A lone tyrosine sits at the end of a short strand in this site on the 5'-nucleotidase SurE from Psychromonas ingrahamii. The same strand carries two leucines and an arginine, and a nearby helix adds another leucine and a lysine.

Target sequence: MTLLISNDDGVYAPGLNALYHALKDLADVKVVAPDRNHSGASNALTLENPLRLQYLDNGFIAVSGTPTDCVHLALNKICITVPKLVVSGINHGANMGDDVLYSGTVAAAMEGRFLGLPAIAISLAGQTHFESAAFYAKQLVGKLLASPLSTDQVLNVNVPDLPLAQIKGIKITRLGKRHKAEMIEKSVDPRGKEIFWVGPPGKIAEAGDGTDFHAIENGYVSITPLKIDLTATEQLSDLTKWLDK

Starting design, a 75-residue minibinder: GFKFQATFSPGSAHEEVAQEFKDQGYKIKLFVVKNKDGDIIEYTLDVADPDDDDDFSLLDPSEYPDDDTIEEVDF

Backbone model:
């Protein structure tokens, strides 16, 4: 029985190491992760250039590519035995609300859809208590191995950055929303050339009861099931009527 | 076809990994890299899909110091 572990933060990240040590006693583990953090290109596949792998002394495999490249390569070329589960994390920083669309942590988990594998993405909403996130990762992965879920979803897990004893439990959640990050800031680089910044993510706009943001704010682990098929099936009829008007 | 390169430290399981790819039907080329003193510093494995040309090459000697030697190993 094999688990595939990857991440967004890279092969040397402390969250990846914490995840490995939490899971290595549950199953055989293959760790394939980016050689560095590939911010902003998380969903891209590197199709026209060779990927480079480095087999590290700790048994981890570093890849010169995105988190999606790592999982794609691992599932199609590296793993002799098909993994039972793809586990992505533990990310330093949360992946909640609309941020999920840009998350390399979530993208790595979603790449498992090629083989119809269940997948789980795990993020710590901070940078300190990876041991708390590792504990919940082990419990959830153990449960998924014993009682597999439908393969048409990915579990997006966010863990509060708290000592384990202070975490109140687990909530099943929906994605909240942030205000859009609409600010484009104009500045000048050291050479005098005009440059533009995309501002930070917007403040939380929707964090009502039942959202991932609300669970984290109140000291709960948040589990949000994400669809892989993006089709708004319930809207097909209305769209047909709209077109025919 | 799809190609990739893997590198290994001298103490790693490069032969086992190379054999695993070969057993799956991939085309492989294995190289040993030695420094100026003759010490092995790296093994490099080039891997290509079974239907690729036999003359595939991923190794780039310019990425290594001029004093290093790179030799293909029969495998």
């Amino acid at each position: 029985m094999t688990l595939l572990i990857s991440n967004d933060d890279g092969v040397y990240a402390p969250g990846l190491n914490a995840l490995y040590h939490a899971l290595k006693d549950l199953a055989d583990v293959k760790v394939v992760a980016p050689d560095r953090n590939h911010s902003g290109a998380s969903n891209a596949l590197t199709l026209e250039n060779p990927l480079r792998l480095q087999y590290l002394d700790n048994g981890f495999i570093a890849v010169s590519g995105t988190p999606t490249d790592c999982v794609h390569l691992a599932l199609n070329k590296i793993c002799i035995t098909v993994p039972k589960l793809v586990v992505s994390g533990i990310n330093h920083g949360a992946n909640m609300g609309d941020d999920v669309l840009y998350s390399g942590t979530v993208a790595a988990a979603m790449e498992g859809r090629f083989l119809g594998l269940p997948a789980i993405a795990i993020s710590l909403a901070g940078q300190t208590h990876f041991e708390s996130a590792a504990f919940y990762a082990k419990q959830l992965v153990g449960k998924l191995l014993a009682s597999p879920l439908s393969t048409d979803q990915v579990l997006n897990v966010n863990v509060p950055d708290l000592p384990l004893a202070q975490i109140k439990g687990i909530k099943i959640t929906r994605l909240g929303k942030r205000h859009k990050a609409e600010m484009i800031e104009k500045s000048v680089d050291p050479r005098g050339k005009e440059i533009f910044w995309v501002g930070p993510p917007g403040k939380i706009a929707e964090a009502g009861d039942g959202t991932d943001f609300h669970a984290i704010e109140n000291g709960y682990v948040s589990i949000t099931p994400l669809k892989i098929d993006l089709t708004a099936t319930e809207q097909l009829s209305d769209l047909t009527k709209w077109l025919d008007k | 076809g799809f190609k990739f390169q893997a590198t290994f430290s001298p103490g790693s399981a490069h032969e086992e990994v190379a054999q695993e790819f070969k057993d799956q039907g991939y085309k492989i080329k294995l190289f040993v890299v030695k420094n100026k003193d003759g010490d092995i510093i790296e093994y490099t494995l080039d891997v290509a899909d079974p239907d690729d040309d036999d003359d595939f090459s991923l190794l780039d000697p310019s990425e290594y110091p001029d004093d290093d030697t790179i030799e293909e190993v029969d495998f």

All structures and binding changes described here were computed, and none was measured at the bench.

The binder's first strand initially lay along the target's strand, with its Gln5 and Thr7 making backbone hydrogen bonds to target Leu51, Leu53 and Tyr55. At one end, binder Phe2 and Phe4 rested against the target's leucines and Lys77. At the other, binder Ala6, Phe8 and Val17 gathered around target Tyr55.

The first mutant paired Phe4Val with Phe8Tyr, and the binder ended up with worse predicted binding than the starting design. Binder Phe4 had covered target Leu51, Leu53, Leu73 and Lys77, while Phe8, farther along the strand, had leaned on target Tyr55. The mutant could not be placed reliably on the target. Valine may have been too short for the leucine patch, or the added hydroxyl awkward to bury, but the two effects could not be separated.

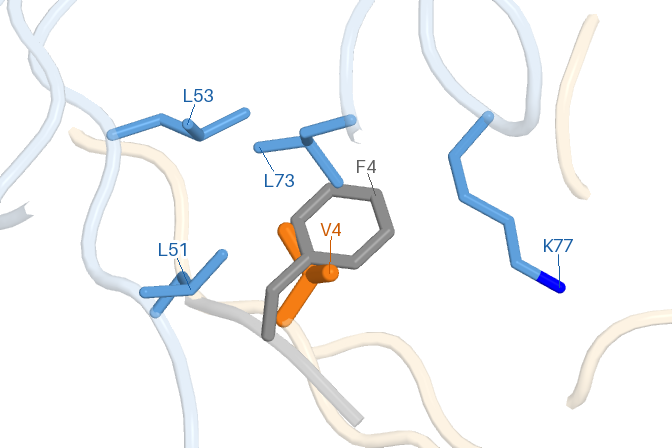
Phe4Val is shown beside target Leu51, Leu53, Leu73 and Lys77, with the old side chain gray, the new one orange and the target's residues blue. Only one of the repeated predictions is pictured each time, with dashes for its possible hydrogen bonds; only those that persist from model to model count as bonds in the text.

As I read the prediction, Glu63Asp was a non-event for binding, and the starting design stayed. Binder Glu63 had reached from a loop to form a salt bridge with target Arg52. Aspartate keeps that charge on a shorter side chain, but the modelled complex was too uncertain to show whether the bridge survived.

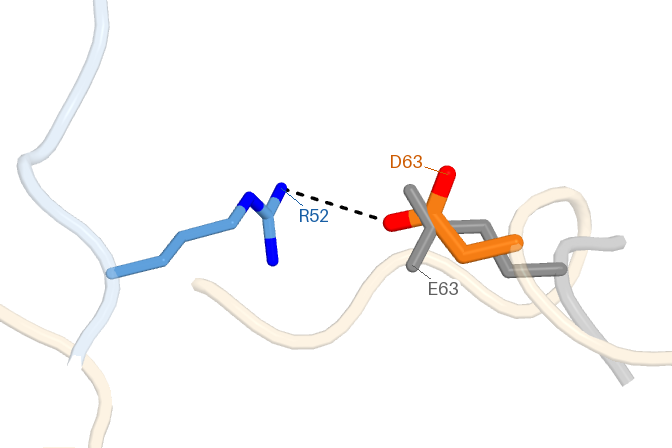
Glu63Asp is shown with target Arg52.

Introducing Gln5Tyr and Ala6Met left predicted binding about where it was, and neither was kept. Besides pairing through its backbone, binder Gln5 had hydrogen-bonded to target Arg52, and its neighbour Ala6 had touched target Tyr55. Backbone pairing needs no particular side chain, which might explain the tolerance for larger residues, although no dependable structure emerged to confirm this.

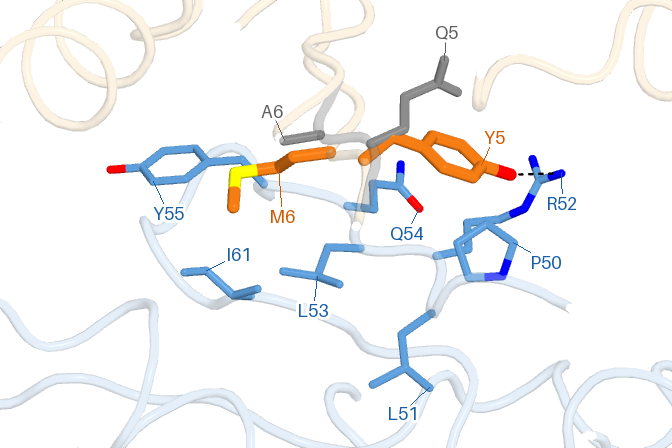
Gln5Tyr and Ala6Met are shown along the target stretch from Pro50 to Tyr55.

With Leu58Pro, the binder was predicted to bind worse than the starting design, and the mutation was dropped. Binder Leu58, in a loop, had lain against target Pro50. Proline has less reach and restricts the backbone, so it may have distorted the loop. The mutant's position on the target was unresolved, leaving this a conjecture.

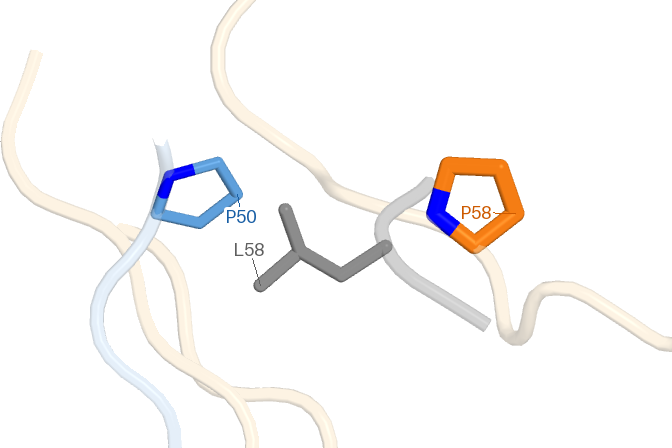
Leu58Pro is shown with target Pro50.

To my eye, Phe2Gln with Ser9Leu made no real difference to computed binding, and the pair was left behind. Binder Phe2, in the loop before the first strand, had sat against target Leu51, Leu73 and Lys77, whereas glutamine offered a hydrogen bond to that lysine. In the loop after the strand, binder Ser9 had grazed target Tyr55 and Asp57, and leucine only brushed target Gln54 and Tyr55. Binder Thr7 and Ser12 gained hydrogen bonds to the target backbone, while binder Gln5 lost its bond to target Leu51 and binder Leu58 left target Pro50. The gains and losses plausibly cancelled.

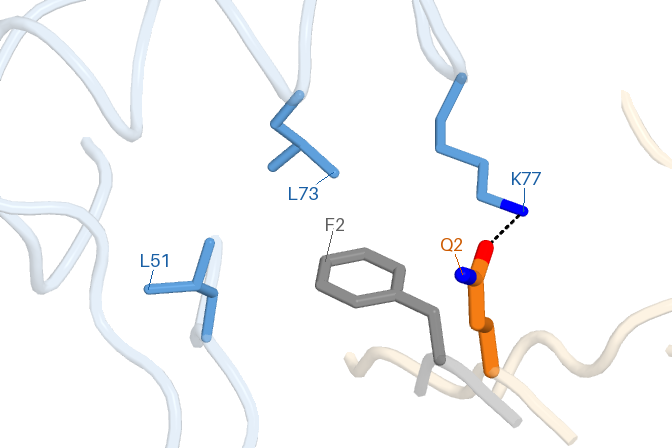
Phe2Gln is shown with target Leu51, Leu73 and Lys77.

Introducing Lys3Glu left modelled binding intact, so the starting design remained the best design so far. Binder Lys3, early in the first strand, had only skimmed target Pro50 and Leu51, and glutamate skimmed just the proline. Binder Thr7 gained a hydrogen bond to the backbone of target Leu53, while binder Phe2 and Leu58 lost contact with target Leu51 and Pro50, respectively. Charge seemed to matter little here.

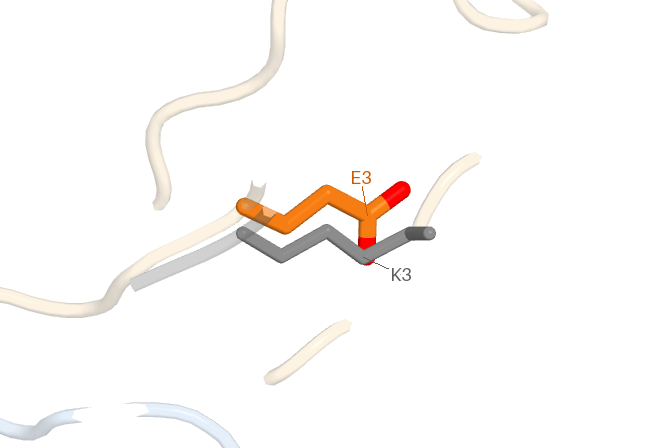
Lys3Glu is shown with no target residue near enough to draw.

As for Ser9His, the binder was expected to bind about as well as before, and serine stayed. This loop position had lain at the fringe of target Tyr55 and Asp57, so there was probably little to lose. The histidine's contacts could not be established.

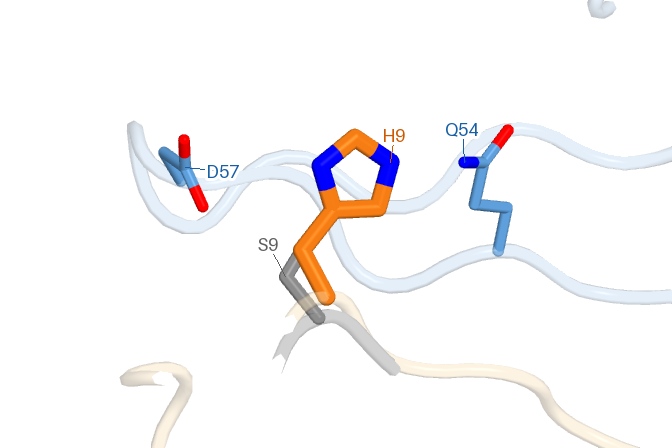
Ser9His is shown with target Gln54 and Asp57.

The way I saw it, Phe4Leu with Lys36Glu was a gain for predicted binding, and this mutant became the best design so far. Binder Leu4 held on to target Leu53 and Leu73 but gave up the ring's contacts with target Leu51 and Lys77. Binder Lys3 now lay against target Pro50 and formed a backbone hydrogen bond with target Leu51, while binder Asp49 lost its salt bridge to target Lys77. Leucine, smaller than phenylalanine but longer than valine, may have let the strand settle while still filling the patch. Binder position 36, in a loop, had no lasting target contact in either form, but neither mutation was tested alone, so the credit belonged to the pair.

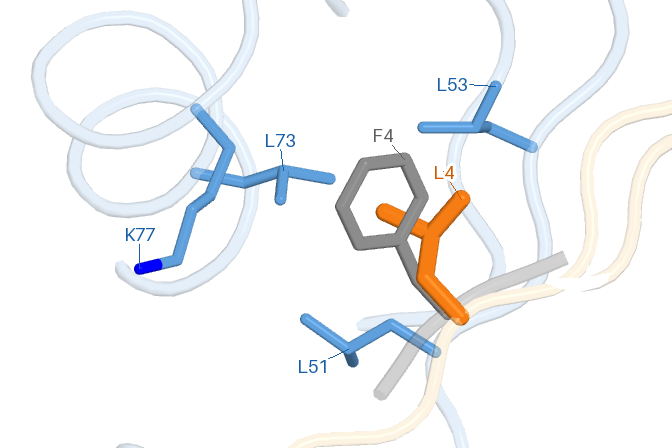
Phe4Leu is shown with target Leu51, Leu53, Leu73 and Lys77.

Introducing Tyr26Asp into that design raised predicted binding, and it too was carried forward. Binder Tyr26, in a loop, had rested against target Lys77 and hydrogen-bonded to it. Aspartate formed a salt bridge instead, plausibly supplying the countercharge that the lysine no longer received from binder Asp49. Binder Thr7 and Gln24 also gained hydrogen bonds to the backbones of target Leu53 and Lys77, respectively.

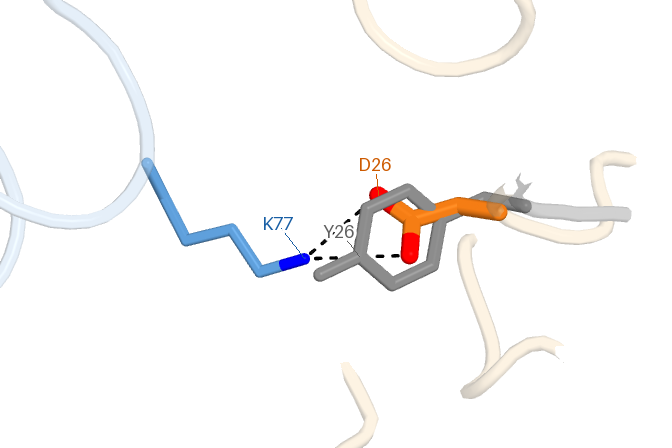
Tyr26Asp is shown with target Lys77.

With Asp52Ala added, the binder ended up binding slightly better in the prediction, giving a new best design so far. Neither residue at this binder loop position engaged the target consistently, so the contacts did not explain the small gain.

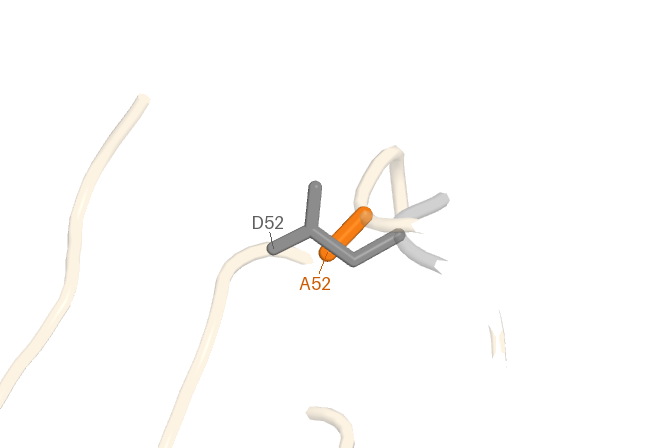
Asp52Ala is shown with no target residue within drawing distance.

I read Asp67Ser as neutral for modelled binding, and it was not retained. This binder loop position also lacked a stable partner on the target before and after. Binder Lys3 slipped off target Pro50 at no evident cost.

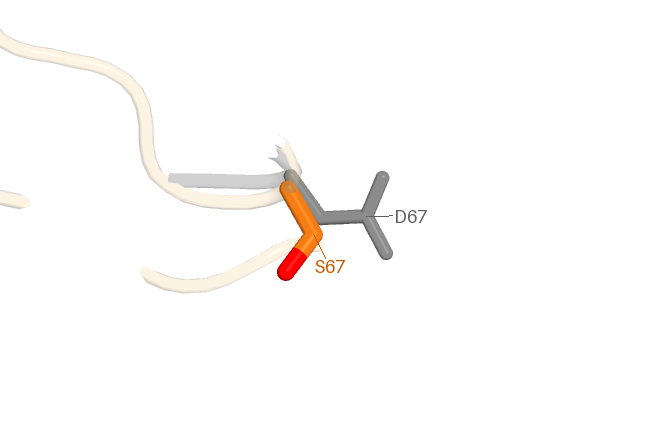
Asp67Ser is shown without target residues, none being close enough.

Introducing Thr7Trp and Phe8Ser lowered predicted binding sharply, and both were discarded. Binder Thr7 had paired with the backbone of target Leu53 and Tyr55 and made a further hydrogen bond to the former, while binder Phe8 had pressed against that tyrosine. No trustworthy arrangement was found for the mutant. Tryptophan removed a hydroxyl and may have crowded the paired strands, and serine probably left the tyrosine less covered. Either or both could have caused the loss.

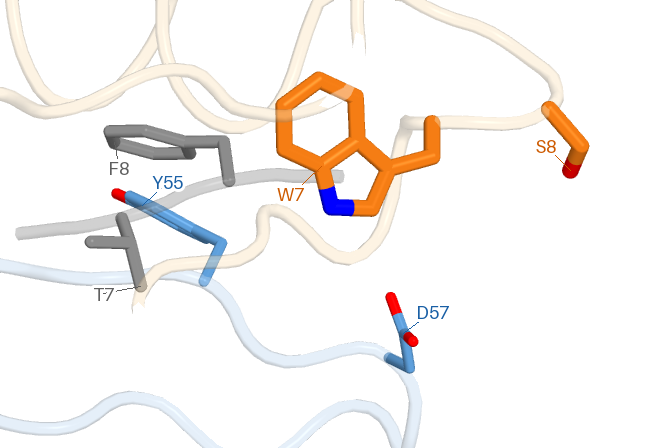
Thr7Trp and Phe8Ser are shown with target Tyr55 and Asp57, the old binder laid onto the new pose.

As for Phe8Ile, computed binding came out about level with the best design so far, which kept its phenylalanine. Isoleucine still sat against target Tyr55, suggesting that nonpolar bulk was enough without a ring. Binder Ser9 gained hydrogen bonds to the backbones of target Tyr55 and Asp57. At the strand's other end, binder Phe2 lost target Leu73 and binder Lys3 lost target Pro50 and Leu51, perhaps offsetting that gain.

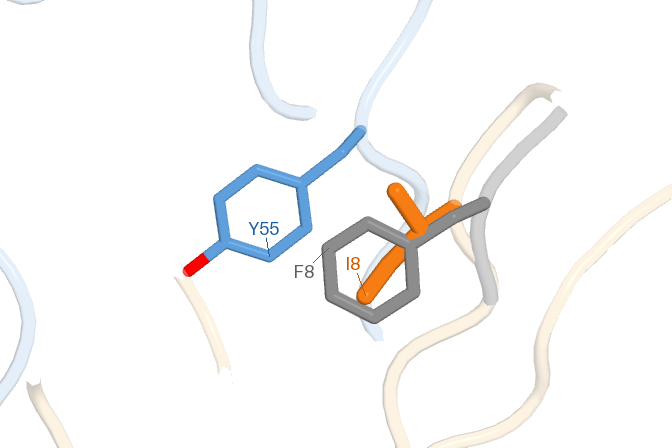
Phe8Ile is shown with target Tyr55.

In my reading, Lys3Arg with Val17Ile was a loss for predicted binding, and the pair was set aside. Binder Arg3 kept the backbone hydrogen bond to target Leu51 but no longer lay against target Pro50. Binder Ile17, in the first helix, contacted target Tyr55 as valine had. Other mutants had shed the proline contact without penalty, so the contacts did not clearly explain this result or single out either mutation.

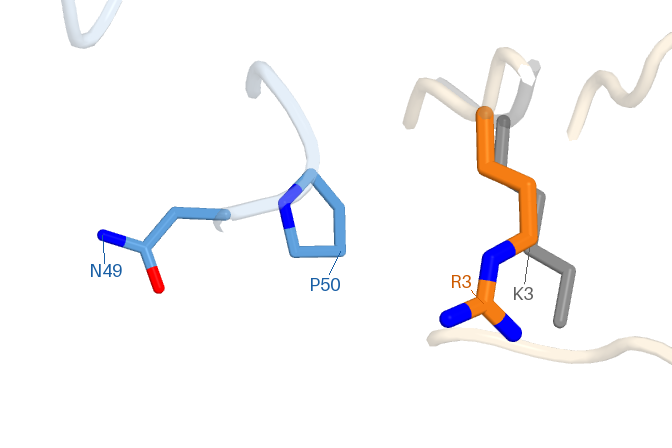
Lys3Arg is shown with target Asn49 and Pro50.

The best design overall carried Phe4Leu, Tyr26Asp, Lys36Glu and Asp52Ala. It was predicted to bind far better than the starting design, with moderate confidence in the modelled interface.

Final sequence: GFKLQATFSPGSAHEEVAQEFKDQGDKIKLFVVKNEDGDIIEYTLDVADPDADDDFSLLDPSEYPDDDTIEEVDF

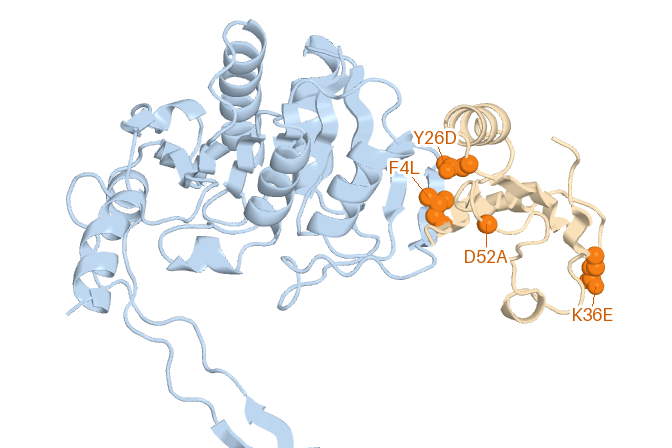
The final complex is shown with the target pale blue, the binder pale orange and the side chains that differ from the start as orange spheres.

The predictions favored a binder strand whose positions 3, 5 and 7 paired with the backbone of target Leu51, Leu53 and Tyr55. Leucine at binder position 4 appeared to suit the target's leucine patch, although it was only tested alongside Lys36Glu. Target Lys77 was best served by an aspartate at binder position 26, with binder Phe2, Phe21 and Gln24 lying against it. Target Tyr55 took nonpolar cover from binder positions 6, 8 and 17, with either phenylalanine or isoleucine at 8. Around the edges, binder Ser9, Glu20, Leu58 and Glu63 met target Asp57, Ile80, Pro50 and Arg52, respectively.

The predictions argued against proline at binder position 58 and against the pairs Phe4Val with Phe8Tyr and Lys3Arg with Val17Ile. Most strongly, they disfavored combining a bulky tryptophan at binder position 7 with a small, polar serine at position 8, where the strand met the target's tyrosine.